# Reading an antibody interface, swap by swap

The target is an RNA polymerase sigma factor 70 region 4 type 2 domain-containing protein, possibly just one domain of it: MLLDLLDRLPEERREAFVLTQLLGLPYTEAAALGDCPVGTVRSRVARARMTLTALIADAEEVVRPYE

The starting antibody Fv is: VH: EVQLQQSGAELVRAGSSVKMSCKASGYTFTSSIMNWVKQRPGQGLEWIGYIMPKVGYTKYNEKFKGKTTLTVDKSSSTAYMQLRSLTSEDSAVYFCARQELTDTPGQLDYWGQGTTLTVSS VL: DIQMTQTTSSLSASLGDRVTISCRASQDIDDNLNWYQQKPDGTVSLLIYYASNLKSGVPSRFSGSGSGTDYSLTISNLEQEDIATYFCQQYKKKPRTFGGGTKLEIK

The site combines helical residues (E11, E15, L19, L23, T28, E29 and A31 to G34) with loop residues (L25, P26, D35 and C36), mixing acidic and hydrophobic surfaces. Target residues have no prefix, while H: and L: mark the antibody's heavy and light chains, each numbered sequentially.

All structures and binding outcomes here come from computer modelling, not measurement. Each variant is built on and compared with the current lead, initially the starting Fv.

## 1. L:R96V

L:R96, in CDR-L3, forms a salt bridge with D35. What happens with valine there?

Prediction: The variant is strongly disfavored by the calculation and has no reliable pose. Valine can neither reach as far nor pair with a carboxylate, so the lost bridge is the likely cause.

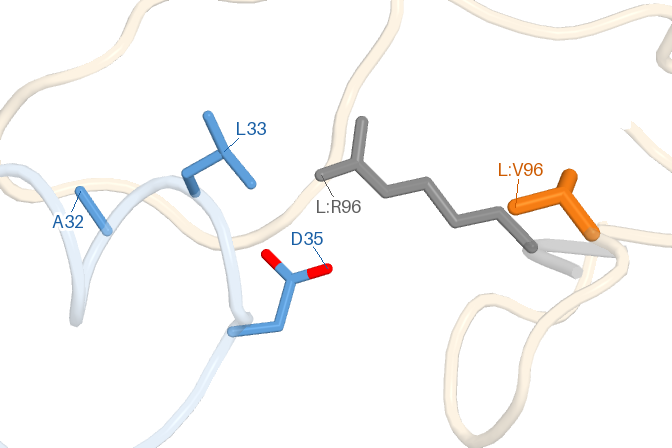
L:R96V near A32, L33 and D35, with the old side chain gray, the new one orange and target residues blue. In every panel, a dashed line is a polar contact in that particular model; some don't hold up in repeat predictions, and the text doesn't count them.

## 2. H:G106H

H:G106, in CDR-H3, only grazes D35. How does histidine compare?

Prediction: Binding is less likely, by the model, and the pose becomes uncertain. A ring may crowd this spot or restrict a backbone shape that glycine allows.

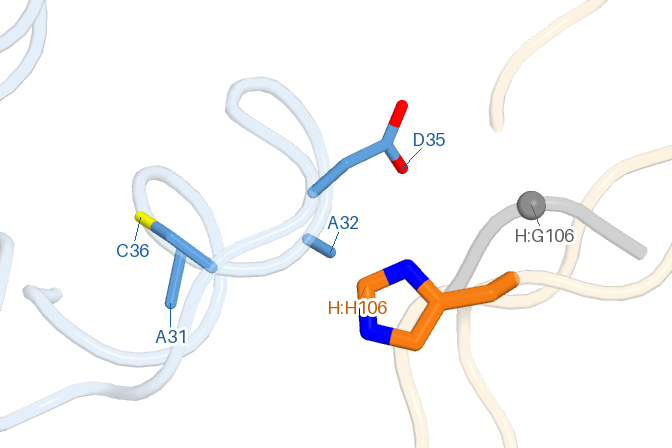
H:G106H with A31, A32, D35 and C36.

## 3. H:Q99E

H:Q99, in CDR-H3, lies at the fringe of A32 and D35. What does turning its amide into an acid do?

Prediction: Computed affinity falls. H:E99 puts negative charge near D35, and L:Y91 stops packing against that residue. Repulsion is the probable explanation.

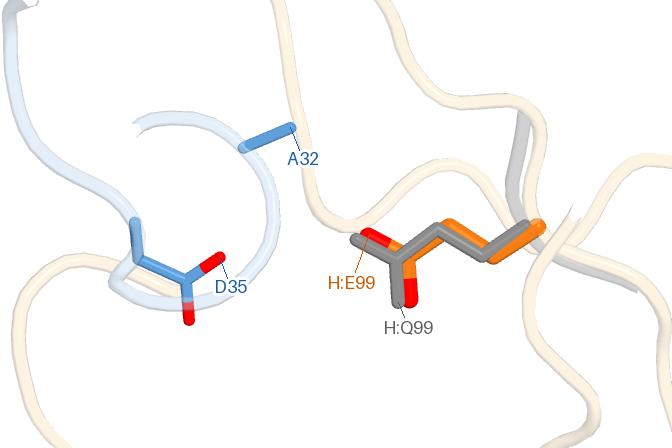
H:Q99E beside A32 and D35.

## 4. H:M52N/H:E100R/L:K94R

H:M52, in CDR-H2, rests against L25, E29 and L33, while H:E100, in CDR-H3, has no lasting contact. L:K94, in CDR-L3, bridges to D35 and hydrogen-bonds to the L33 backbone. How do these swaps fare together?

Prediction: The calculation disfavors them, and no dependable pose emerges. Polar asparagine beside the leucines is a suspect, but no swap is isolated.

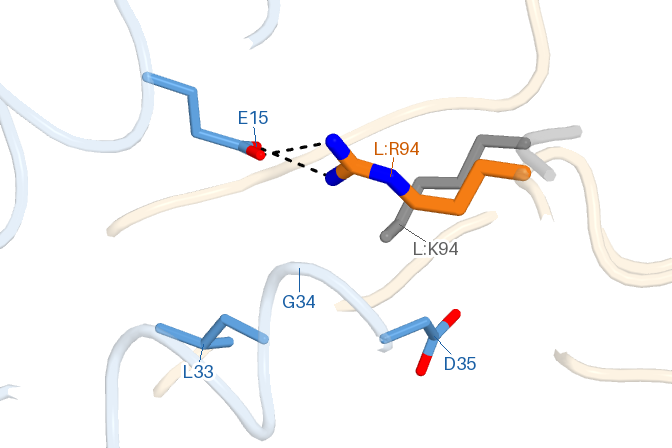
L:K94R with E15, L33, G34 and D35.

## 5. H:M52L/H:K59N/L:Y91F

H:M52 covers L25, E29 and L33. H:K59, in CDR-H2, pairs with E11 and E15, and L:Y91, in CDR-L3, leans on D35. What follows from changing all three?

Prediction: Modelled affinity falls sharply, leaving the pose unresolved. Losing lysine's charge could be costly, though leucine's branching or the missing tyrosine hydroxyl may contribute.

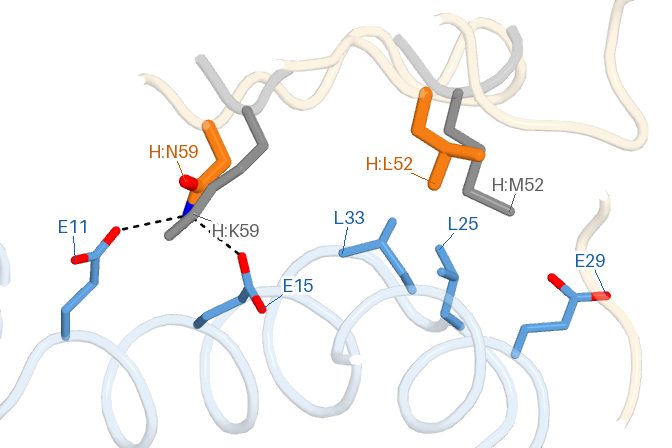
H:M52L/H:K59N with E11, E15, L25, E29 and L33.

## 6. H:K54R/H:Q99E/L:K94R

H:K54, in CDR-H2, lies against L25 and bridges to E29. H:Q99 skirts A32 and D35, and L:K94 holds L33 and D35. How does this combination compare?

Prediction: It is far less likely to bind, by the model, and lacks a trustworthy pose. Both arginines conserve charge, and H:Q99E is already disfavored alone, but the size of the drop remains unexplained.

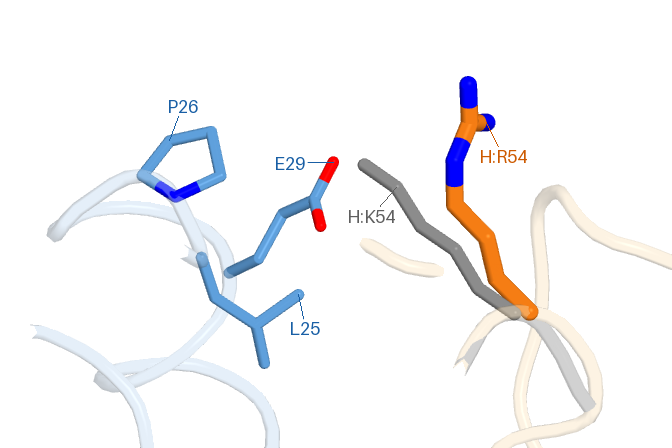
H:K54R near L25, P26 and E29, with the variant laid onto the earlier design's pose.

## 7. H:M52F

H:M52 sits on L25, E29 and L33. What does an aromatic ring do here?

Prediction: Modelled affinity rises, and this variant becomes the current lead. H:F52 keeps the same partners, while H:L101 gains packing against A32. A broad, rigid ring plausibly covers the leucine patch better than flexible methionine.

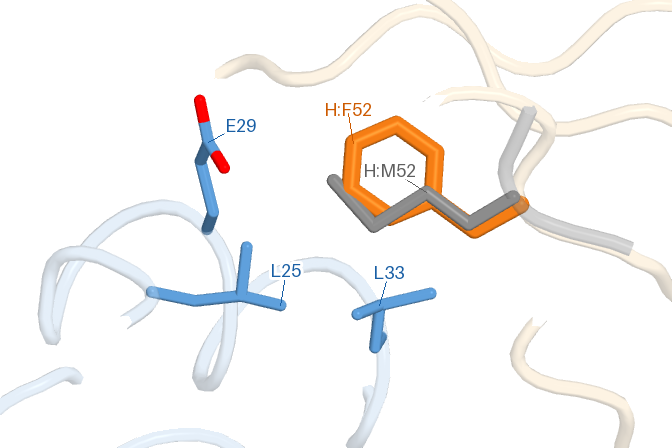
H:M52F with L25, E29 and L33.

## 8. H:K54R

H:K54 touches L25 and pairs with E29. What is the effect of arginine by itself?

Prediction: Computed affinity is about unchanged, so lysine stays. H:R54 preserves the E29 bridge but gives up the L25 packing, suggesting that charge matters more here.

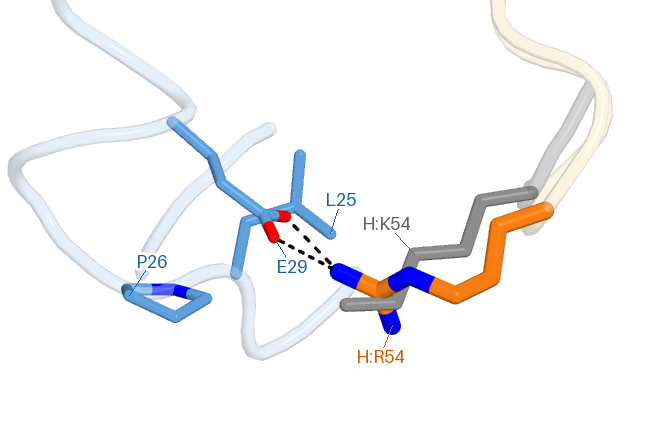
H:K54R beside L25, P26 and E29.

## 9. H:Y50W

H:Y50, in CDR-H2, lies against L33 and hydrogen-bonds to its backbone. How does tryptophan compare?

Prediction: The swap is disfavored by the calculation. H:W50 still touches L33 but loses the hydrogen bond. H:Y57 loses its bond to E15 and H:F52 leaves E29, although H:Y57 now reaches V18 and H:L101 reaches L33. The larger ring seems to shift its neighbors, trading polar anchors for packing.

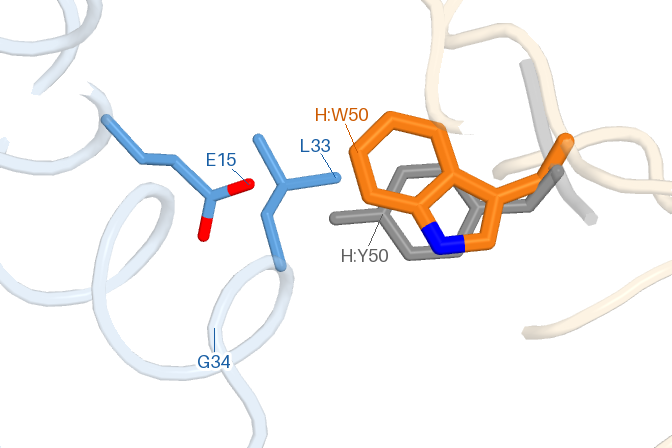
H:Y50W with E15, L33 and G34.

## 10. H:K54R/L:Y91F/L:K94R

H:K54 contacts L25 and E29, L:Y91 rests on D35, and L:K94 engages D35 and the L33 backbone. What do these swaps do together?

Prediction: The model finds binding about equally likely, and the current lead stands. H:R54 keeps the E29 bridge, while L:F91 only brushes D35. L:R94 retains the backbone bond but pairs with E15 in place of D35, hinting that this position need not bridge to D35.

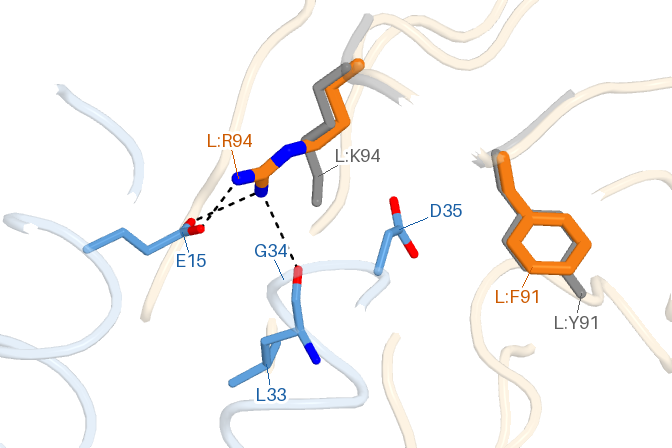
L:Y91F/L:K94R with E15, L33, G34 and D35.

## 11. H:F52N

H:F52 spans L25, E29 and L33. What happens with asparagine?

Prediction: Computed affinity plunges, and the model cannot settle on a pose. A short polar amide probably leaves the leucines poorly covered, which may also bear on variant 4.

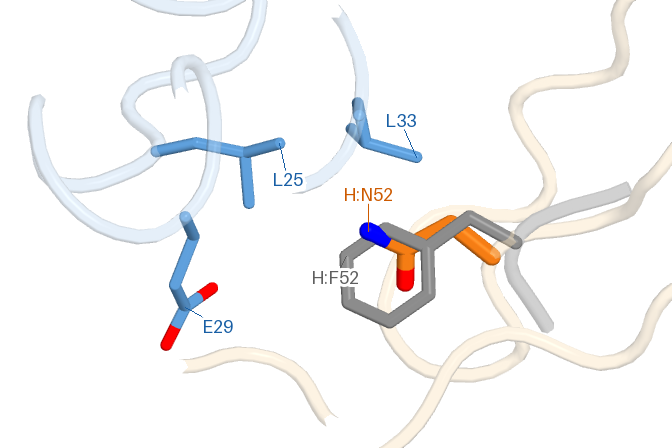
H:F52N with L25, E29 and L33.

## 12. H:S32A/H:T102E/L:R96K

H:S32, in CDR-H1, has no persistent contact, H:T102, in CDR-H3, grazes A32, and L:R96 pairs with D35. How does this set fare?

Prediction: Modelled affinity holds roughly level, and the swaps are not kept. Neither H:A32 nor H:E102 makes a stable contact. L:K96 preserves the bridge, and H:Q99 gains a hydrogen bond to D35. Read alongside variant 1, this suggests that positive charge is the key feature at L:96.

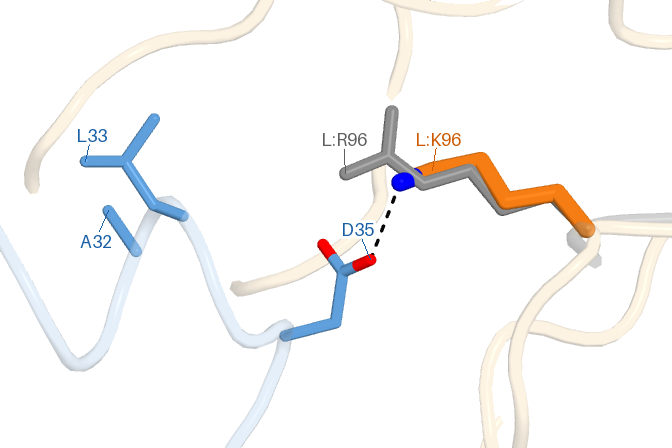
L:R96K near A32, L33 and D35.

## 13. H:I33L

H:I33, in CDR-H1, nestles against the target's L33. How does its isomer leucine compare?

Prediction: The variant is less likely to bind, by the model. H:L33 touches the same residue, so the contacts do not explain the drop.

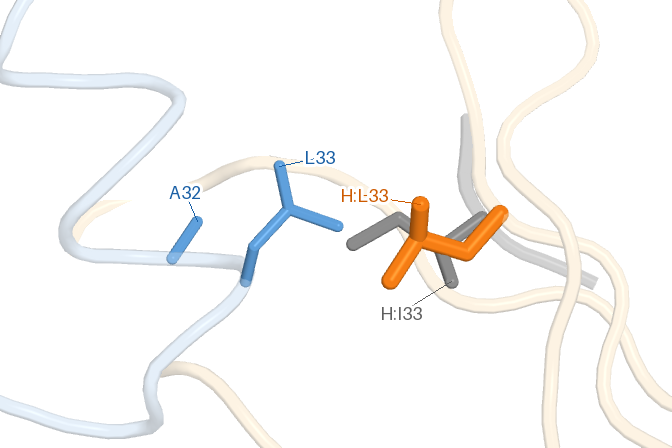
H:I33L beside target residues A32 and L33.

## 14. L:K94F

L:K94 bridges to D35 and hydrogen-bonds to the L33 backbone. What does phenylalanine bring?

Prediction: The calculation favors it, making this the current lead. L:F94 gives up both polar interactions and lies against G34 and D35. Glycine leaves backbone exposed where a flat ring can rest, and L:R96 presumably still balances D35's charge.

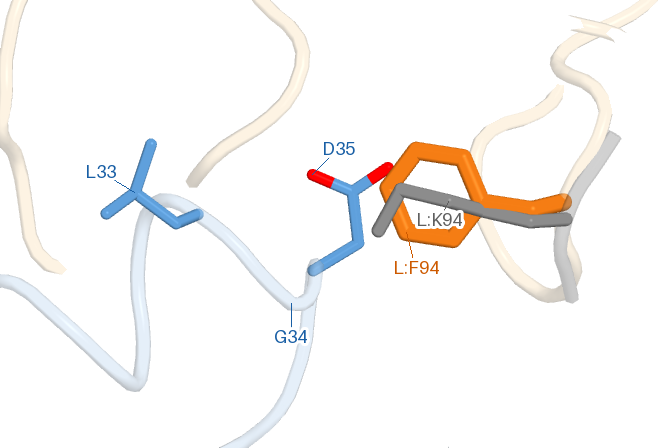
L:K94F with L33, G34 and D35.

## 15. H:L101V/H:D103G/L:K92R

In CDR-H3, H:L101 touches E29 and A32. Neither H:D103 in that loop nor L:K92 in CDR-L3 has a lasting contact. What is the joint effect?

Prediction: Computed affinity rises, and all three swaps enter the current lead. H:V101 keeps both partners, while H:G103 and L:R92 remain out of steady contact. The H:G106 backbone gains a hydrogen bond to D35, though H:Y57 leaves L23 and H:P105 leaves A32. CDR-H3 may settle better, or benefit from shedding an acid, but no single swap can be credited.

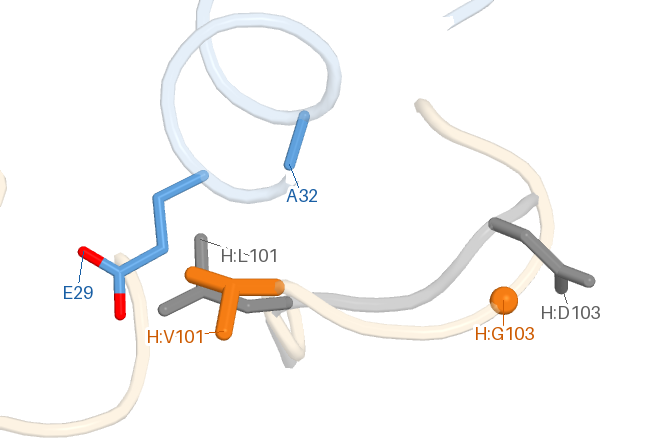
H:L101V/H:D103G with E29 and A32.

## 16. H:K54Y

H:K54 lies along L25 and pairs with E29. How does tyrosine fare?

Prediction: It is heavily disfavored by the calculation, with no credible pose. Since arginine is tolerated, lost positive charge is the likely cause, though the ring may also fit poorly.

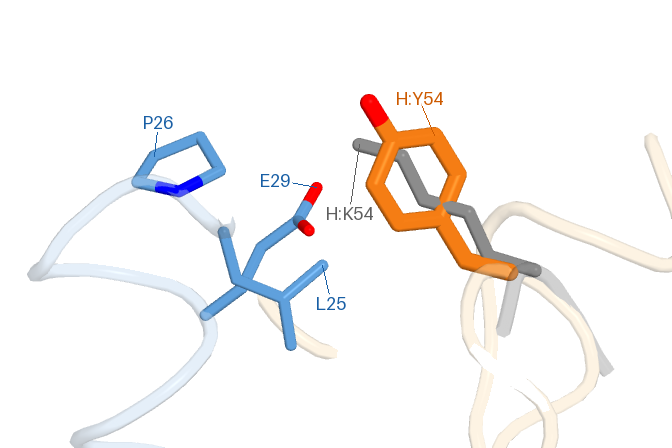
H:K54Y near L25, P26 and E29, with the variant laid onto the earlier design's pose.

## 17. H:V55I/H:Y57N/H:P105D

In CDR-H2, H:V55 touches L25, and H:Y57 covers E15 and L19 while hydrogen-bonding to E15. H:P105, in CDR-H3, rests on D35. What do these swaps yield?

Prediction: Modelled affinity falls steeply. H:I55 still meets L25, but H:N57 merely brushes L19 and L33. H:D105 has no stable contact, and the H:G106 bond to D35 disappears. Losing the tyrosine and adding an acid near D35 are both plausible causes.

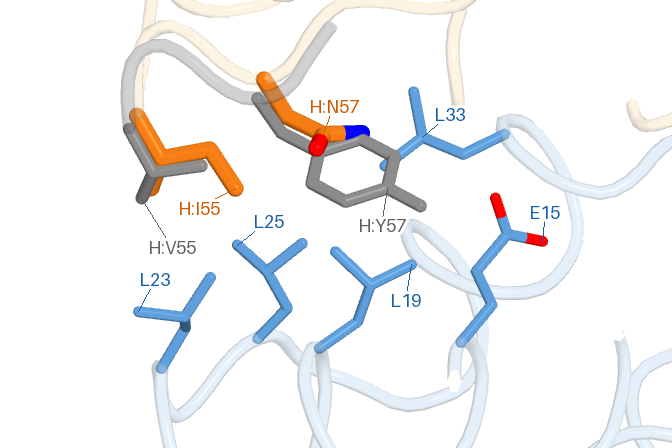
H:V55I/H:Y57N with E15, L19, L23, L25 and L33.

## What this target wants

The best design is variant 15, carrying H:M52F/H:L101V/H:D103G/L:K92R/L:K94F. Its modelled interface is confident, and its predicted affinity is far above the starting Fv's.

Its sequence is: VH: EVQLQQSGAELVRAGSSVKMSCKASGYTFTSSIMNWVKQRPGQGLEWIGYIFPKVGYTKYNEKFKGKTTLTVDKSSSTAYMQLRSLTSEDSAVYFCARQEVTGTPGQLDYWGQGTTLTVSS VL: DIQMTQTTSSLSASLGDRVTISCRASQDIDDNLNWYQQKPDGTVSLLIYYASNLKSGVPSRFSGSGSGTDYSLTISNLEQEDIATYFCQQYRKFPRTFGGGTKLEIK

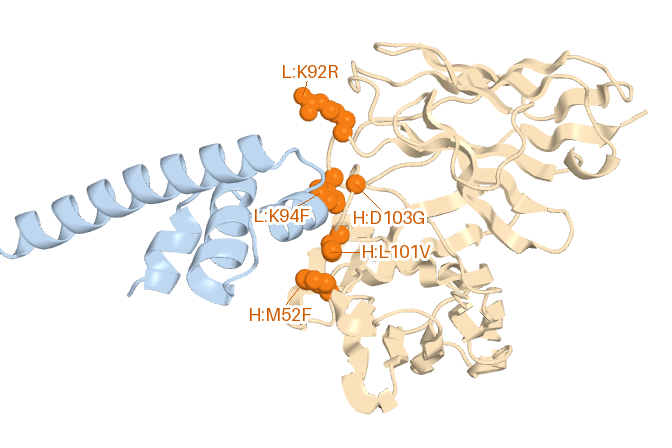
The final complex, with the target pale blue, the binder pale orange and side chains that differ from the start as orange spheres.

The predictions favor positive charge facing the target's acids: lysine or arginine at L:96 for D35 and at H:54 for E29. H:K59 pairs with E15, though it is never changed alone.

They also favor well-fitted nonpolar surfaces: phenylalanine at H:52 over L25 and L33, phenylalanine at L:94 over G34 and D35, and isoleucine at H:33 against A32 and L33. Tyrosine at H:50 combines packing with a hydrogen bond to L33, and H:Y57 does likewise at E15, although the evidence for it comes from combined swaps. Glycine suits H:106, where the backbone bonds to D35.

The calculations argue against an acid at H:99 beside D35, uncharged replacements at L:96 or H:54, a small polar residue at H:52, and extra bulk at H:50 or H:106.